Client: How does a nanobody grip a surface where greasy side chains lie among negative charges? My target is acyl carrier protein from Rhodoblastus.

Target sequence: MTSVPNDQQAMIDEILDVIATEGMIPRDKLQDEATIESLGLKSIDLVMILTAIEEKFDVYIPMDGSFQEAKDLKGLVEAISDHILKEKTAK

Starting nanobody: QVQLVESGGGLVQPGGSLRLSCAASRSILSFDRIGWYRQAPGKERESVASHRKGKSIHYADSVKGRFTISRDNAKNTVYLQMNSLKPEDTAVYYCTTLNRAERELSWGQGTQVTVSS

Predicted complex (target, then binder):
């Protein structure tokens, strides 16, 4: 079975839902142009988010590498998505 | 805020061993994640070993088979046994803990490990 599916978008939507829940941010504030600072996300919020992502996708995520370097929401979501895909292919 | 104190670092020859300790100021049973990270000069901090409550232990590929994380719950202490040490293992090693219920992420002050002939 092969496909070029939209499941990357489904994964992105799930990541955004986790960010909203763990970061205590209304989902409609999660816009592409939002910054980590404008959303009020602190280091502990990011760790809580990443821990919830680990649970949801059954992957391991280091808590302070490239994710702390993200300056905006889009960069953070892309880093998480890329990491999940990398972890699943390495297994 | 929990206090974490690392010890056991030092200078060791390639192929040698060290055992790092991380003493916590409260019960380590309350932590959802405990782990060891390291940072070499001019490099990003990287995960070495991590243990989430109820999950298997994760090791970085570069240390797998050589390093072992463990704990002594009665002493509130986390350990990192480092064997077959290489010069590239030279770094400051940090103990870290996460308590999700308290939304508390804690780091120790670090302990220097130097592997050199």
């Amino acid at each position: 079975m092969t496909s070029v599916p939209n499941d990357q978008q489904a994964m992105i939507d799930e990541i955004l839902d986790v960010i909203a829940t763990e970061g205590m941010i209304p989902r409609d504030k999660l816009q592409d142009e939002a910054t980590i600072e404008s959303l009020g996300l602190k280091s502990i919020d990011l760790v809580m988010i990443l821990t919830a992502i680990e649970e949801k996708f059954d992957v391991y995520i280091p808590m302070d590498g490239s994710f702390q370097e993200a300056k905006d929401l889009k960069g953070l979501v892309e880093a998480i998505s890329d990491h999940i895909l990398k972890e699943k292919t390495a297994k | 805020q929990v206090q974490l104190v690392e010890s056991g670092g030092g200078l060791v020859q390639p192929g040698g061993s060290l055992r790092l300790s991380c003493a916590a100021s409260r019960s380590i049973l309350s932590f959802d994640r405990i782990g060891w990270y390291r940072q070499a000069p001019g490099k990003e901090r990287e995960s070495v070993a991590s243990h989430r409550k109820g999950k298997s232990i994760h090791y970085a590929d570069s240390v797998k088979g050589r390093f072992t994380i463990s704990r002594d719950n009665a002493k509130n202490t986390v350990y990192l046994q480092m064997n077959s040490l290489k010069p590239e293992d030279t770094a400051v090693y940090y103990c870290t803990t996460l308590n999700r219920a308290e939304r508390e992420l804690s780091w120790g002050q670090g302990t220097q490990v130097t592997v050199s002939s």

Consultant: The difficulty is covering the target's Val47, Met48, Tyr60 and Met63 while leaving its Asp45, Glu54 and Glu55 with water or polar partners. Everything I say about structures and binding comes from computed predictions, not measurements. Numbering is sequential along each chain, not by an antibody scheme.

Client: The first round combines Arg52Tyr and His58Val in the CDR2 loop with Arg103His in CDR3. What happens?

Consultant: It ranks far worse, so the start remains the baseline. There, Arg52 and Arg103 form salt bridges with target Glu54 and Asp45, and His58 rests against target Tyr60. The variant cannot be placed reliably, so lost charge pairing is only a plausible explanation.

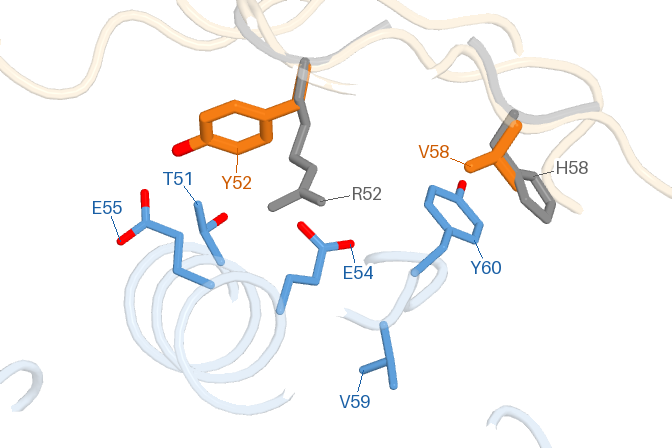
Arg52Tyr and His58Val overlaid on the earlier pose near target Glu54 and Tyr60, with old side chains gray, new ones orange and target residues blue. The close-ups each come from a single predicted structure, whose polar contacts are dashed; the description keeps to bonds found in a majority of the models.

Client: What about Ile34Thr in CDR1 with Leu98Phe in CDR3?

Consultant: A predicted gain, and both enter the baseline. Leu98 meets target Val47, whereas the larger phenyl ring also covers Met48 and Thr51. Binder Arg52 gains contact with target Tyr60. Position 34 has no stable contact either way, so the ring is the likelier contributor, though it isn't tested alone here.

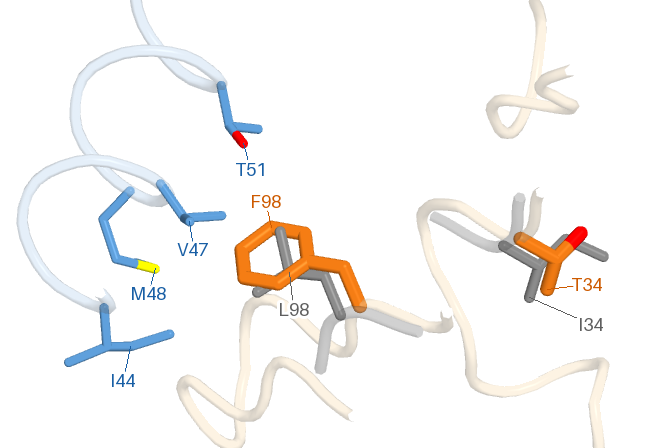
Leu98Phe and Ile34Thr, with target Val47, Met48 and Thr51.

Client: And Phe98Val alone?

Consultant: That ranks worse, and Phe98 stays. Valine reaches target Val47 and Thr51 but misses Met48. Binder Arg52 also loses its salt bridge to target Glu54, while new backbone hydrogen bonds elsewhere apparently fail to compensate. Reach seems to matter here.

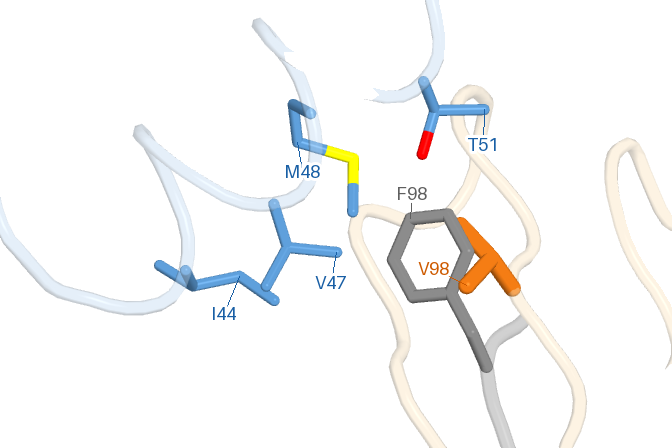
Phe98Val beside target Val47, Met48 and Thr51.

Client: What does Leu105Phe in CDR3 do?

Consultant: Predicted binding is stronger, making this the baseline. Leucine only grazes target Ile44 and Val47; phenylalanine settles against Val47 and Met63, probably shielding more nonpolar surface from water.

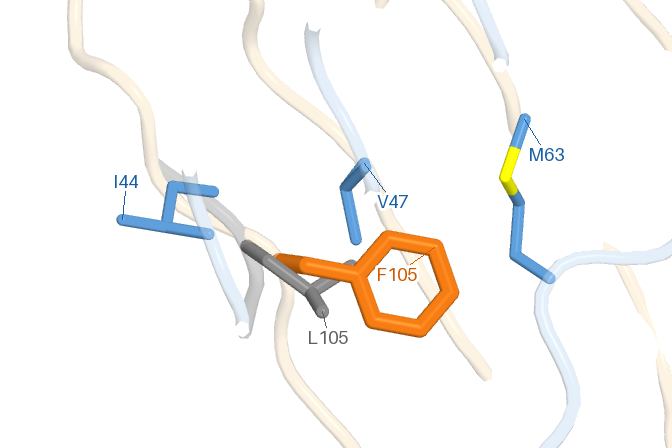
Leu105Phe beside target Ile44, Val47 and Met63.

Client: How do Arg33Met in CDR1, and Phe98Ile and Arg100Ala in CDR3, fare?

Consultant: They bring a large predicted loss and are dropped. Arg33 pairs with target Glu54, hydrogen-bonds to the Ile61 backbone and touches Met63; methionine keeps none of this. Ala100 gives up the salt bridge to target Glu55 and only brushes Met48, while Ile98 retains just target Val47. Both charge pairing and packing probably suffer.

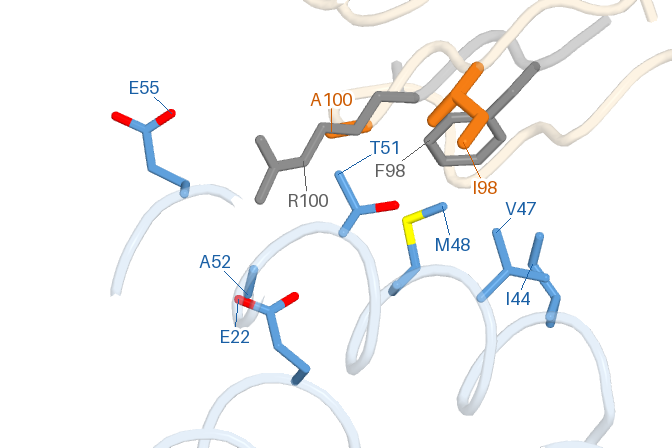
Phe98Ile and Arg100Ala near target Val47, Met48, Thr51 and Glu55.

Client: What comes of Leu29Glu in CDR1 with Ser50Asp in CDR2?

Consultant: The pair ranks better and is carried forward. Asp50 keeps serine's contact with target Tyr60 and adds a hydrogen bond, for which a carboxylate is a good acceptor. That may explain the gain, although position 29, without a lasting contact before or after, could contribute.

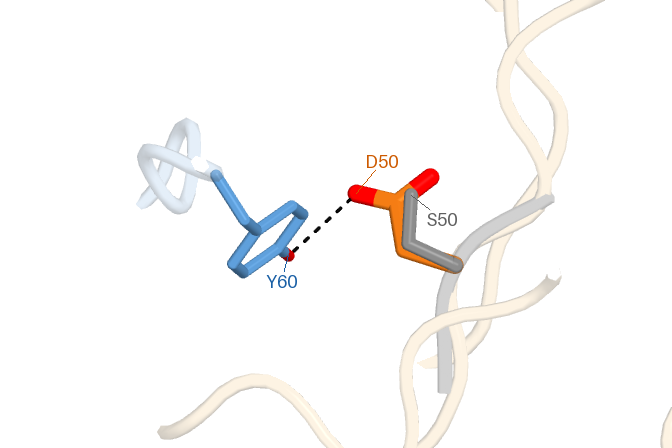
Ser50Asp beside target Tyr60.

Client: And Ser30Asn and Phe31Val in CDR1, with Ser56Pro in CDR2?

Consultant: A predicted gain, so all three join the baseline. None of these positions steadily engages the target in either form, and the binder's framework Ser47 loses its packing against target Tyr60. The contacts don't explain this result.

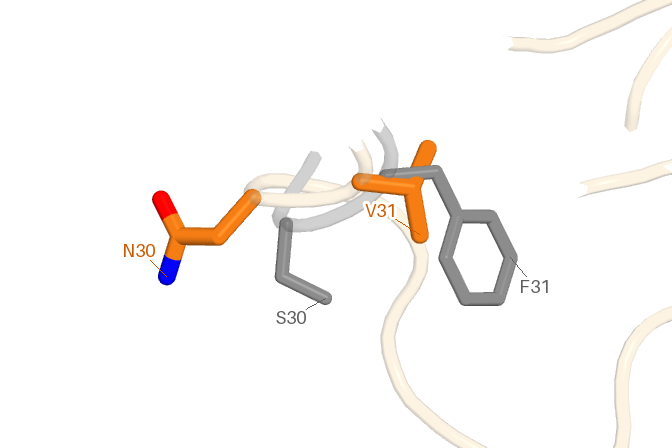
Ser30Asn and Phe31Val, with no target residue close enough to draw.

Client: What happens with Arg52Pro and Phe105Asp?

Consultant: Predicted binding is far weaker; the baseline holds. Proline cannot reproduce arginine's salt bridge to target Glu54 or its hydrogen bond to the Val59 backbone. Asp105 puts a charge where a ring covered target Val47 and Met63. Binder Tyr37 and Ser47 lose hydrogen bonds too, so the damage appears to spread.

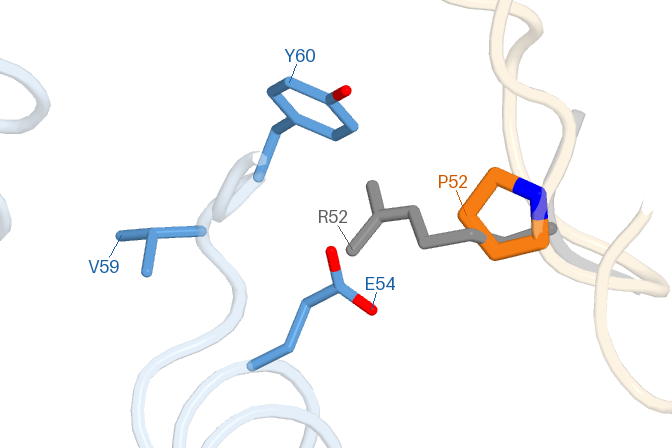
Arg52Pro near target Glu54, Val59 and Tyr60.

Client: How about Arg33Ser with Asp50Glu?

Consultant: This ranks worse and is set aside. Glu50 preserves aspartate's contacts with target Tyr60, but Ser33 loses arginine's hold on target Glu54, Ile61 and Met63. Binder Lys55 replaces Arg100 as the partner of target Glu55. I suspect the missing Arg33, though neither mutation is isolated.

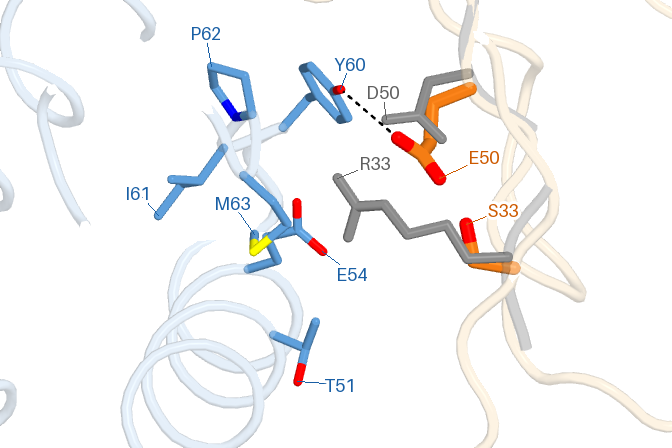
Arg33Ser and Asp50Glu near target Glu54, Tyr60, Ile61 and Met63.

Client: And Arg52Trp, His58Leu and Phe98Leu?

Consultant: The predicted loss is large, and none is kept. Trp52 lies against target Thr51 instead of pairing with Glu54. Leu58 still meets target Tyr60, but Leu98 falls short of target Met48. Nonpolar bulk seems a poor substitute for arginine's charge.

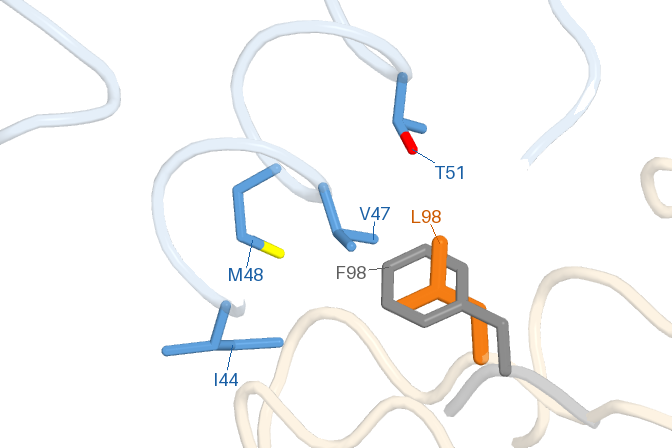
Phe98Leu beside target Val47, Met48 and Thr51.

Client: What do Phe98Tyr and Phe105Leu give?

Consultant: A design that ranks far worse, so both phenylalanines stay. Tyr98 keeps the ring's contacts and adds target Ile44, while Leu105 loses target Met63. Binder Arg100 gains a salt bridge to target Glu22 but leaves Thr51. The earlier comparison at 105 implicates leucine; tyrosine's hydroxyl may also be costly in greasy surroundings.

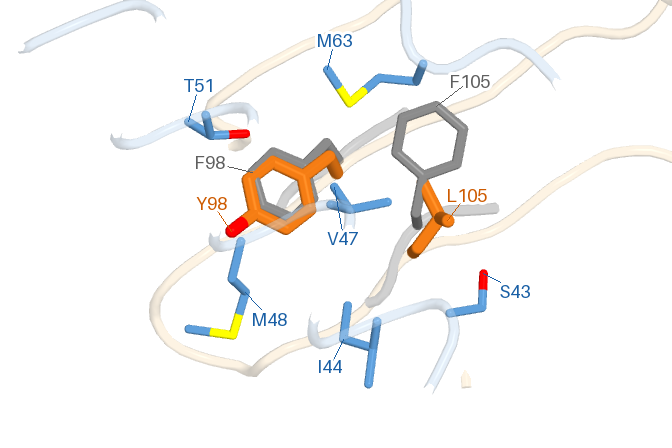
Phe98Tyr and Phe105Leu near target Ile44, Val47, Met48 and Met63.

Client: What about Arg103Asp by itself?

Consultant: Modelled binding is much weaker, and Arg103 is retained. Arginine pairs with target Asp45 and lies along Met48; aspartate meets only Ile44. The reversal probably turns attraction into repulsion. Binder Lys55 also loses its salt bridge to target Asp58.

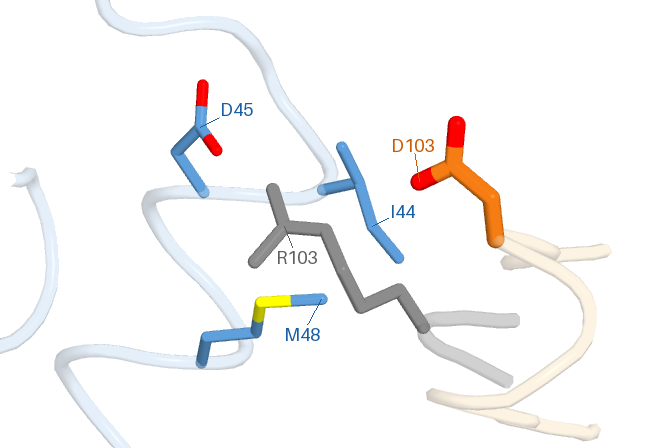
Arg103Asp near target Ile44, Asp45 and Met48.

Client: How does the round with Asp50Ala, Arg52His and Phe105Trp go?

Consultant: It ranks far worse, leaving the baseline unchanged. Ala50 loses the hydrogen bond to target Tyr60. His52 hydrogen-bonds to target Glu54 and Glu55 but, being mostly neutral, is a poor replacement for the salt bridge. Trp105 keeps target Val47 and Met63 and adds Gln68, so the polar losses look the likelier cause.

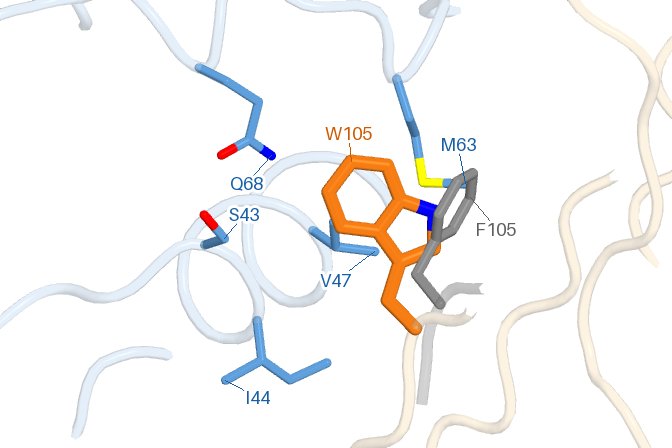
Phe105Trp beside target Val47, Met63 and Gln68.

Client: And Arg33Tyr, Phe98Ile and Arg100Gly?

Consultant: A large predicted loss, and all are discarded. No trustworthy binding arrangement emerges, so the new contacts are unknown. Removing partners of target Glu54 and Glu55 along with the ring over Met48 is a plausible cause.

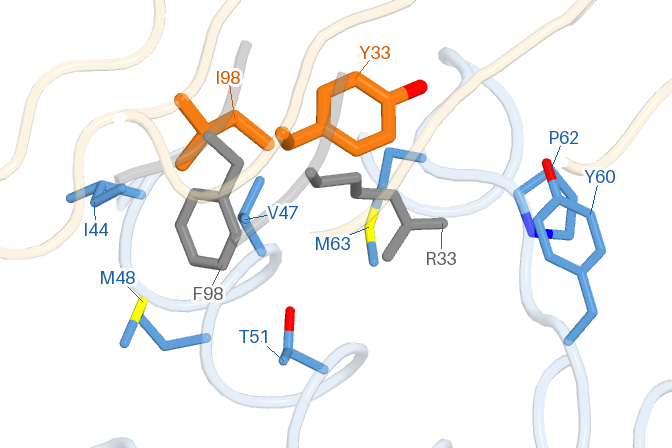
Phe98Ile and Arg33Tyr, with target Val47, Met48, Tyr60 and Met63.

Client: What follows from Lys55Gly and His58Tyr in CDR2, with Phe98Tyr?

Consultant: Predicted binding is weaker, so the baseline stands. Glycine removes the salt bridge to target Asp58. Tyr58 still contacts target Tyr60, and Tyr98 again adds target Ile44. Binder Arg33 and Arg52 lose their hydrogen bonds to the target backbone as others form elsewhere. No single mutation can be blamed.

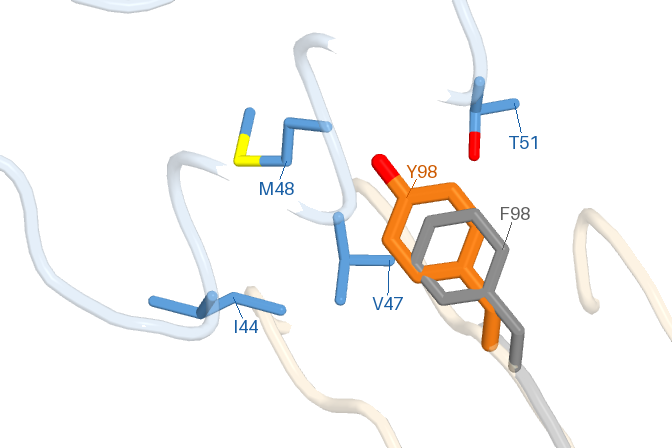
Phe98Tyr beside target Ile44, Val47, Met48 and Thr51.

Client: And His58Met with Arg103Ser?

Consultant: The combination ranks worse and isn't adopted. Methionine maintains contact with target Tyr60, but serine loses the salt bridge to target Asp45 and merely skims Ile44 and Met48. The loss is milder than with Arg103Asp, consistent with removing a charge costing less than reversing it.

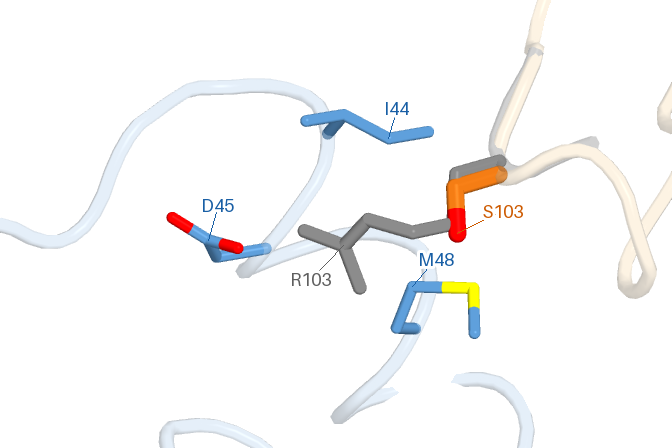
Arg103Ser near target Ile44, Asp45 and Met48.

Client: Which design is best overall?

Consultant: The baseline from round seven, which ranks far better than the start and has a confidently predicted interface. It carries Leu29Glu, Ser30Asn, Phe31Val, Ile34Thr, Ser50Asp, Ser56Pro, Leu98Phe and Leu105Phe.

Its sequence: QVQLVESGGGLVQPGGSLRLSCAASRSIENVDRTGWYRQAPGKERESVADHRKGKPIHYADSVKGRFTISRDNAKNTVYLQMNSLKPEDTAVYYCTTFNRAEREFSWGQGTQVTVSS

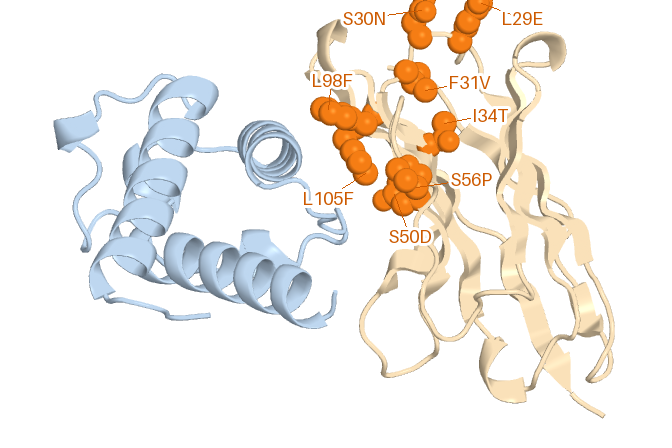
The final complex, with the target pale blue, the binder pale orange and side chains that differ from the start as orange spheres.

Client: So what does this target want from a binder?

Consultant: The predictions favor phenylalanines at binder positions 98 and 105, covering the target's Val47, Met48, Thr51 and Met63. Around them, they favor long, positive side chains: Arg33 and Arg52 for target Glu54, Arg100 for target Glu55, Arg103 for target Asp45, and perhaps Lys55 for target Asp58. Target Tyr60 appears to suit hydrogen bonds from binder Ser47 and Asp50, with His58 alongside, while binder Tyr37 holds the backbone of target Met63.

The evidence is cleanest at 98, 103 and 105, each mutated alone. The predictions argue against smaller aliphatic residues in place of the rings, an acid facing target Asp45, or trading the interface arginines for neutral side chains, however bulky.